Side-chain changes at the interface of an antibody Fv with a bacterial stress protein

The target was a bacterial stress protein, or possibly one domain of it: MVEPEVTSEEMKKEEKELLRHMVIFKFKDDASEEAVARLNDSFNDLPNHIPVIKDFEWGLNDSPESFDQDFTHCYMITFHSEKDRDSVYTPHPKHQEFVASLQPHLGKVFVVDYWAK

The starting design was an antibody Fv with heavy and light variable domains: VH: QVQLVQSGAEVKKPGASVKVSCKAFGYGITYSTMHWVRQAPGQGLEWVGWIKVYMDKTNYAQKFQGRVTMTRDTSISTAYMELSRLRSDDTAVYYCARNSEDNPAKMIWGQGTMVTVSS VL: DIQMTQSPSSVSASVGDRVTIACRASESILDFLNWYQQRPGKAPQLLIYAADNLESGVPSRFSGSGSGTDFTLTINSLQPEDFATYYCQQFKTKKLTFGGGTKLEIK

Here is the predicted structure of the unmutated complex.
């Protein structure tokens, strides 16, 4: 038995919930400013192609503390469900294109996903 | 792998300004924080300030606020520190330093620039 | 600001001796402390990072210990090249502060 009707109600409930996908980059010392600017523009453009991204914000790391591992670029992406993140966002051709263009310039990355409380 | 090479020694009169350069070789400086530290003769190390190159933001020790300016030119991988209204107690070796790319706990230092302020 | 108190300010020792240098922070800095060696006319050179990690190429006679507010640099079996000035430096915040230095002189 099961759950097509329950699935519809679960989808409505999940639209009220906020799944945060936090991504923080440090670029390689030799990454050109032009390449990083294009990558930043590309990341900022993903919401225009991937409608399951419900919110997107970013900024440069202004922390006065040394706990930041020298990361420089901070991004927060919001979804309403794990399915939207895992089945729509992650495999999306625009996301894959961004990841491929990112790889040659990326020094390190930090990723945390959580449900907002 | 990054080497920091600073400009040569300078002799200045009181009231003048000095601008010290710090050029990175091997890699650029765009995605780093550059620190400036000085050491007066026979004295310890004193932090002057930092510049977060990637956002062109500075933070200066209160002692130097209003007299120091830190800038950069990423096209030539060079950071600068300018200290104005010099006085004899500004005589020191001025170092640039940044965190290593692979370990932010580690610092890479320039060779130092002697600035002598004499009447 | 985090104040770093280093002692002693100087020490005379002979080749082969064991020397211990202390560094105290005005508040907890966890393990966010580096030790440097500086020879006259040279930039500081990293010896120990994050309290107890030996930098590559540094002889094993150097060691660091401590956490929180109290830290120690130990040099076992001094060699002629070890006579220099030693500094501790906190990096808990990006506003760096340094100990006053310990000058190690040959006797």

All structures and binding outcomes described here were predicted by computation, and none was measured in the laboratory. Residues are numbered sequentially along each chain, not by an antibody scheme. Antibody positions are marked heavy or light, and all other numbered residues belong to the target.

The site comprised two stretches of the target. The first, from Lys26 to Val36, ran from a strand through a loop into a helix and faced mainly heavy CDR-H1 and part of CDR-H3. The second was an acidic loop between the strand residues Leu60 and Thr72. Heavy CDR-H2 covered its base, CDR-H3 met Gln69 and Asp70, and the light chain held its middle, around Ser66 and Phe67.

1. The first candidate, heavy Y54W, was predicted to bind more weakly than the starting design. Heavy Tyr54, in CDR-H2, had rested against Leu60 and Thr72 and formed a hydrogen bond with the backbone of Asn61. The tryptophan variant could not be placed reliably, so a poorer fit of the larger ring was only a possible explanation. The starting design remained the current lead.

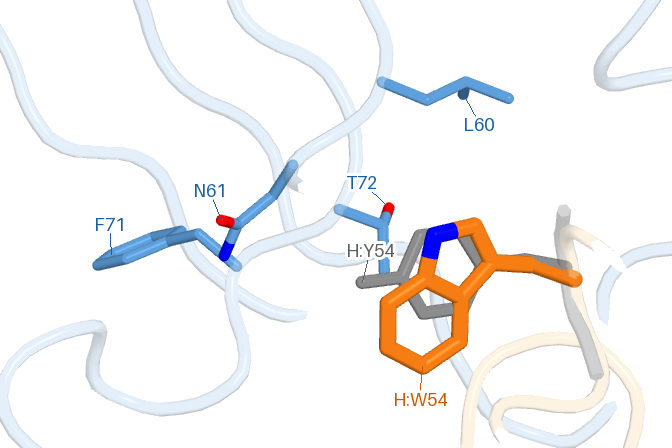
Heavy Y54W near target Leu60, Asn61 and Thr72, with the old side chain in gray, the new one in orange and target residues in blue. Each close-up shows one of several predicted models, with close polar atoms joined by dashes; some don't hold up in repeat predictions, and the text doesn't count them.

2. With heavy T30S, the modelled interface improved. Threonine at this CDR-H1 position had simply lain against Glu33, whereas serine kept that contact and added a hydrogen bond. Removing the methyl group may have let the hydroxyl turn toward the carboxylate. Although heavy Asn99 lost its contact with Asp70, this candidate became the current lead.

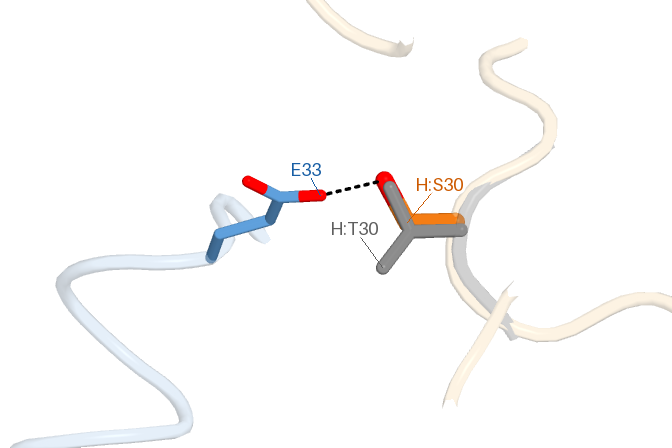
Heavy T30S beside target Glu33.

3. Heavy P104D, in CDR-H3, gave a predicted gain and was carried forward. Aspartate touched Gln69 and Asp70 as proline had, but it brought a negative charge close to Asp70, which would ordinarily be unfavorable. Elsewhere, heavy Lys52 acquired a salt bridge with Asp62. That pairing, or a loop freed from the constraint of proline, may have helped, since the local contacts did not explain the gain.

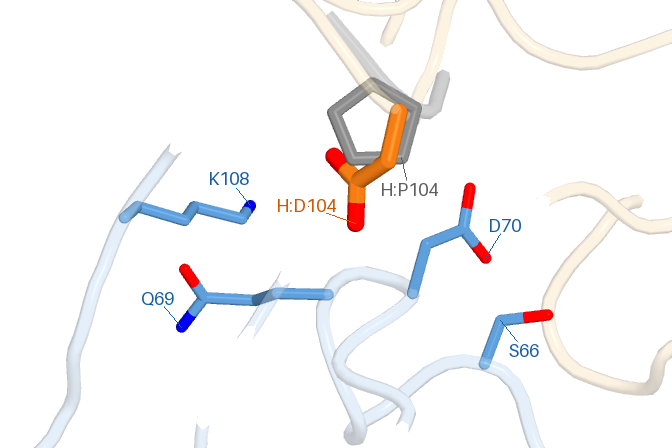
Heavy P104D with target Ser66, Gln69, Asp70 and Lys108.

4. Heavy Y54S produced a large predicted loss and was not kept. No dependable binding geometry emerged for the serine variant. Serine retains a hydroxyl but lacks the ring, so it was probably too short both to cover Leu60 and Thr72 and to reach the Asn61 backbone as tyrosine had.

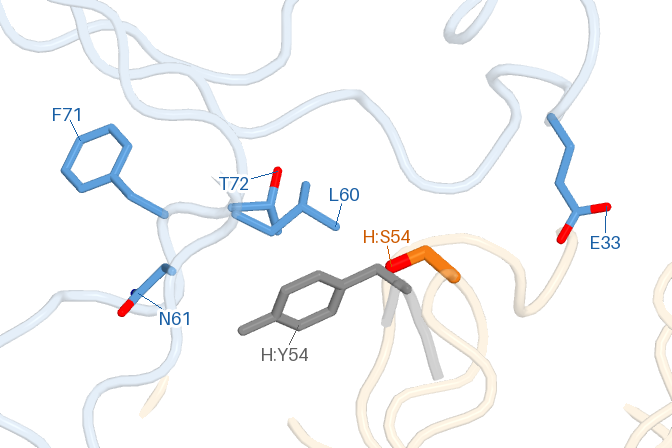
Heavy Y54S with target Leu60, Asn61, Phe71 and Thr72.

5. The candidate carrying light K92Q was predicted to bind far more weakly than the current lead. Light Lys92, in CDR-L3, had hydrogen-bonded to Ser66 through its backbone and leaned on Phe67. Glutamine could in principle make the same backbone bonds, but its placement was too uncertain to tell. The lysine side chain therefore seemed to matter, perhaps because its positive charge complemented the acidic loop.

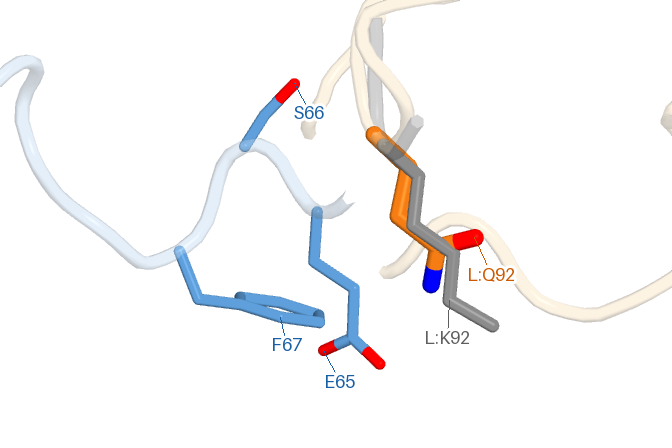
Light K92Q beside target Glu65, Ser66 and Phe67.

6. The modelled interface deteriorated with heavy M55L. Leucine met Leu60 and Asp62 from CDR-H2 just as methionine had, and the differences appeared in CDR-H1. Heavy Tyr31 lost its packing against Phe27 and Ala31 and its hydrogen bond to the Ala31 backbone, touching His73 instead, while heavy Tyr27 reached Asp30. The branched side chain may have shifted how the heavy chain sat, and methionine was retained.

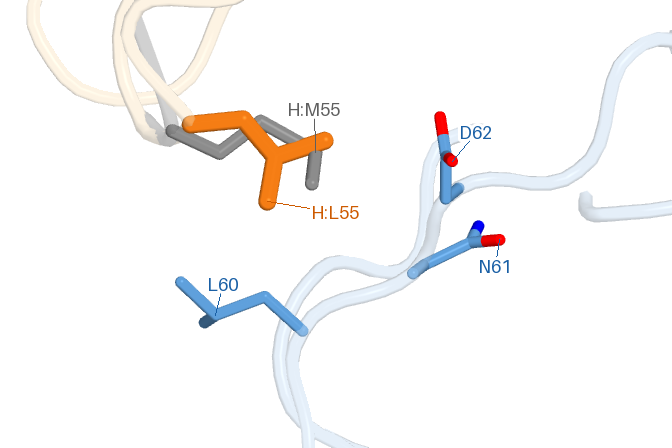
Heavy M55L with target Leu60, Asn61 and Asp62.

7. Heavy T33I + M107L was predicted to bind far more tightly and became the current lead. Neither original residue had made steady contact with the target. Afterwards heavy Ile33, in CDR-H1, only grazed Asp70, and heavy Leu107, in CDR-H3, still had no consistent partner. Light Lys94 gained packing against Pro64, and the charge of heavy Asp104 no longer lay close to Asp70. The bond from the heavy Tyr31 backbone to Lys26 disappeared, as did the salt bridge from heavy Lys52 to Asp62. The pair may have acted indirectly, by adjusting how the antibody loops were supported, but neither change could be credited alone.

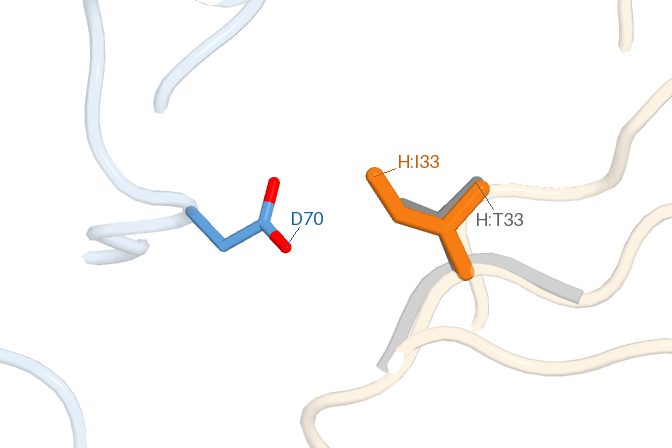
Heavy T33I near target Asp70.

8. A predicted loss followed heavy Y31L. In the current lead, this CDR-H1 tyrosine nestled among Phe27, Ala31 and Val36 and hydrogen-bonded to the backbone of Ala31, Ser32 and Glu33. Leucine preserved only the nonpolar contacts with Phe27 and Val36. Heavy Ser30 also lost its bond to Glu33, and heavy Asn99 lost the packing against Asp70 that it had by then regained. Hydrophobic bulk alone appeared insufficient where the target offered backbone groups to a hydroxyl.

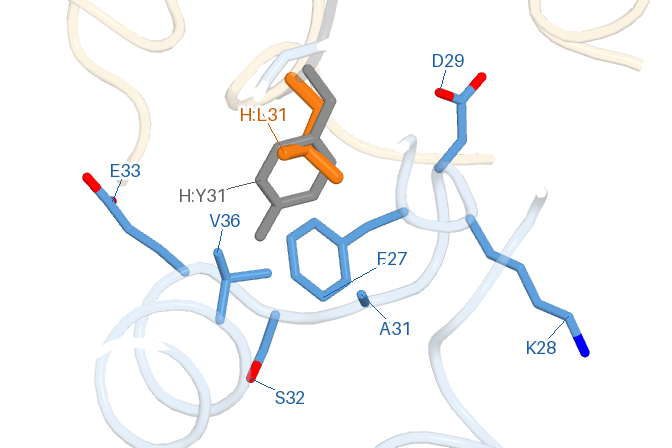
Heavy Y31L among target Phe27, Ala31, Ser32, Glu33 and Val36.

9. With heavy Y31S + N99H, the modelled interface deteriorated sharply. Heavy Ser31 formed hydrogen bonds with Lys26, Asp29 and the Phe27 backbone but supplied none of the tyrosine's packing. In CDR-H3, heavy Asn99 had both touched and hydrogen-bonded to Asp70, which histidine scarcely reached. Heavy Ser30 left Glu33 for the Ala31 backbone, and heavy Arg72 formed a salt bridge with Glu33. The new polar contacts apparently did not compensate, although the loss could not be divided between the two changes.

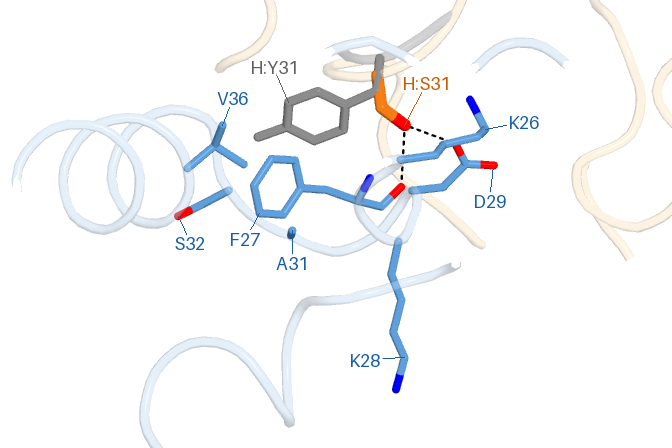
Heavy Y31S with target Lys26, Phe27, Asp29, Ala31 and Val36.

10. Heavy Y54W, now made on the current lead, was again predicted to bind more weakly. This time tryptophan could be placed, and it reproduced the tyrosine's contacts with Leu60, Thr72 and the Asn61 backbone. Heavy Gly28 gained a backbone bond with Asp29, while heavy Tyr31 recovered its bond to Lys26 and lost the one to Glu33. These exchanges did not clearly explain the loss, though they suggested that the larger ring slightly repositioned the heavy chain.

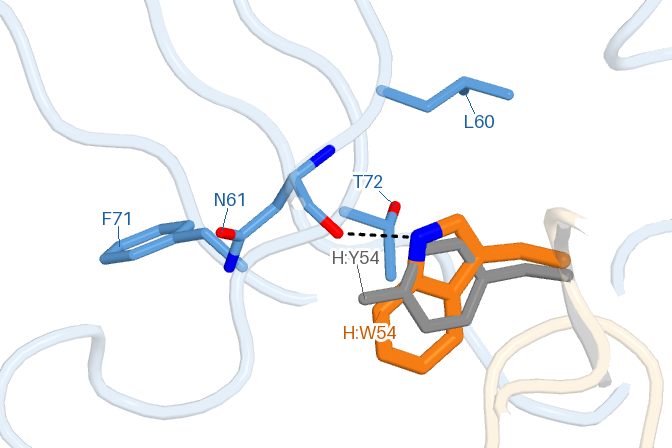
Heavy Y54W beside target Leu60, Asn61, Phe71 and Thr72.

11. Light K92L resulted in a predicted loss. Leucine kept the backbone hydrogen bonds to Ser66 and the contact with Phe67, so the contacts offered no explanation. Both leucine and glutamine removed a positive charge near an acidic loop, which may have been their shared cost. Leucine's ability to pack against the aromatic ring might account for its milder effect.

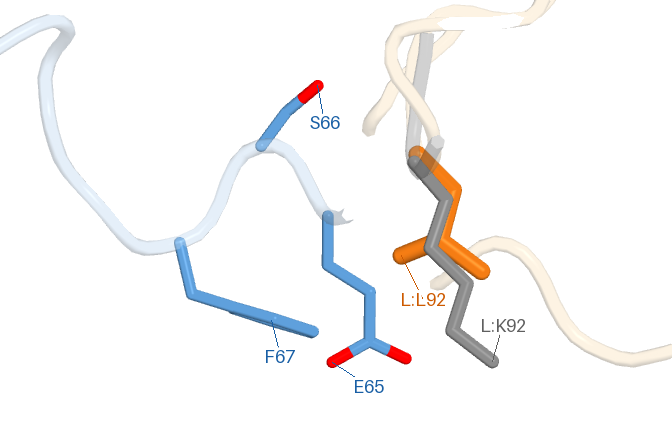
Light K92L with target Glu65, Ser66 and Phe67.

12. Combining heavy I33V + D104I led to a large predicted loss. The shorter valine gave up the faint contact with Asp70. Heavy Ile104 still lay against Gln69 and Asp70 and also reached Ser66, while light Lys94 no longer packed against Pro64. A nonpolar side chain may have suited this polar patch poorly, or valine may have supported the loops less well. The effects were not separated, and neither change was kept.

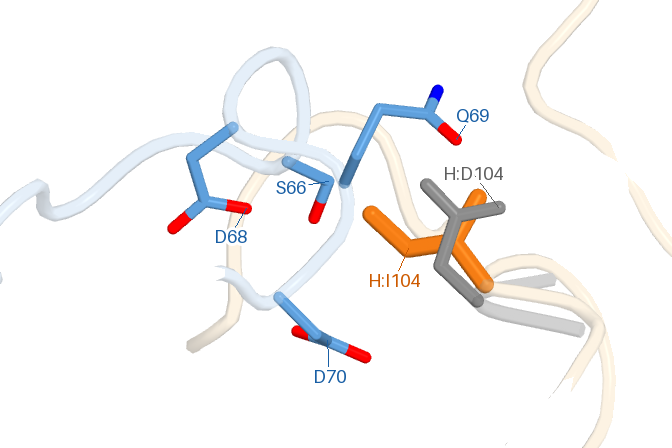
Heavy D104I near target Ser66, Asp68, Gln69 and Asp70.

13. Light F91E + T93R, both in CDR-L3, was predicted to bind much more weakly. Light Glu91 preserved the backbone bond to Ser66. Light Thr93 had only brushed Pro64, Glu65 and Ser66, whereas arginine formed a salt bridge with Glu65 and bonded to Ser66 through its backbone. Light Lys94 also gained contacts with Glu65 and Ser66. However, packing was lost between light Leu30 and Phe67, light Phe32 and Ser66, and heavy Asp104 and Asp70. Replacing an aromatic ring with a carboxylate may have unsettled the neighboring loops, but the arginine could also have contributed.

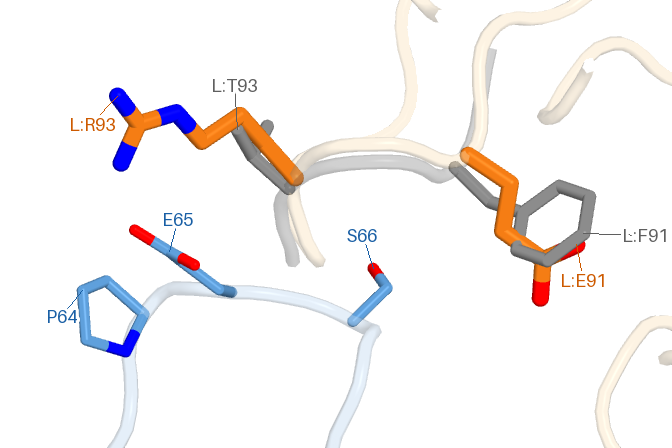
Light F91E + T93R with target Pro64, Glu65 and Ser66.

14. The modelled interface deteriorated greatly with light K94T. This CDR-L3 lysine had lain against Pro64, shared a backbone hydrogen bond with it, and formed salt bridges with Asp68 and Asp70. The threonine variant yielded no trustworthy arrangement. A short, neutral side chain cannot replace those salt bridges, which was the likeliest reason for the loss.

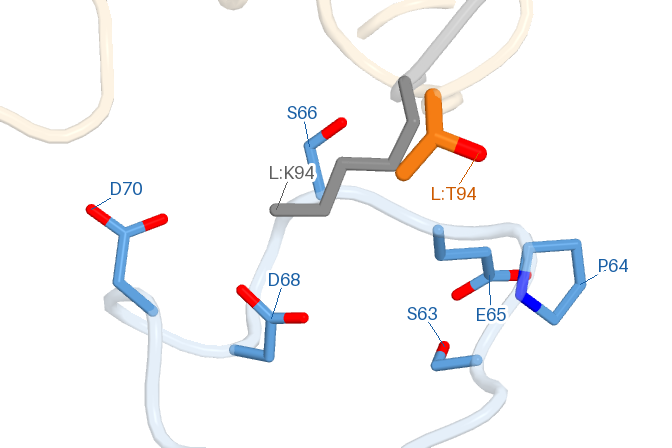
Light K94T among target Pro64, Glu65, Ser66, Asp68 and Asp70.

The best design overall was candidate 7, which carried heavy T30S + T33I + P104D + M107L with an unchanged light chain. Its interface was modelled with confidence, and it was predicted to bind far more tightly than the starting design.

Its sequence was: VH: QVQLVQSGAEVKKPGASVKVSCKAFGYGISYSIMHWVRQAPGQGLEWVGWIKVYMDKTNYAQKFQGRVTMTRDTSISTAYMELSRLRSDDTAVYYCARNSEDNDAKLIWGQGTMVTVSS VL: DIQMTQSPSSVSASVGDRVTIACRASESILDFLNWYQQRPGKAPQLLIYAADNLESGVPSRFSGSGSGTDFTLTINSLQPEDFATYYCQQFKTKKLTFGGGTKLEIK

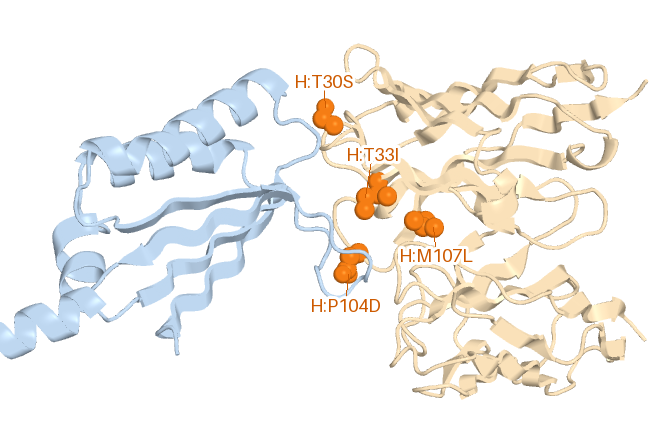
The whole final complex, with the target in pale blue, the antibody in pale orange and the side chains that differ from the start as orange spheres.

Taken together, the predictions favored tyrosine at heavy positions 31 and 54, each combining ring packing with hydrogen bonding to the target backbone, the former beside Phe27 and Val36 and the latter over Leu60 and Thr72. Along the acidic loop they favored lysine at light position 94, paired with Asp68 and Asp70, and at light position 92, beside Phe67. On the heavy chain they also preferred a small hydroxyl at position 30 facing Glu33, flexible methionine over leucine at 55, aspartate over proline at 104, and the nonpolar pair Ile33 and Leu107 behind the contact surface. They argued against shrinking or enlarging the tyrosines in the ways tried, against neutralizing either lysine, and against combinations that gained polar contacts at the expense of existing packing.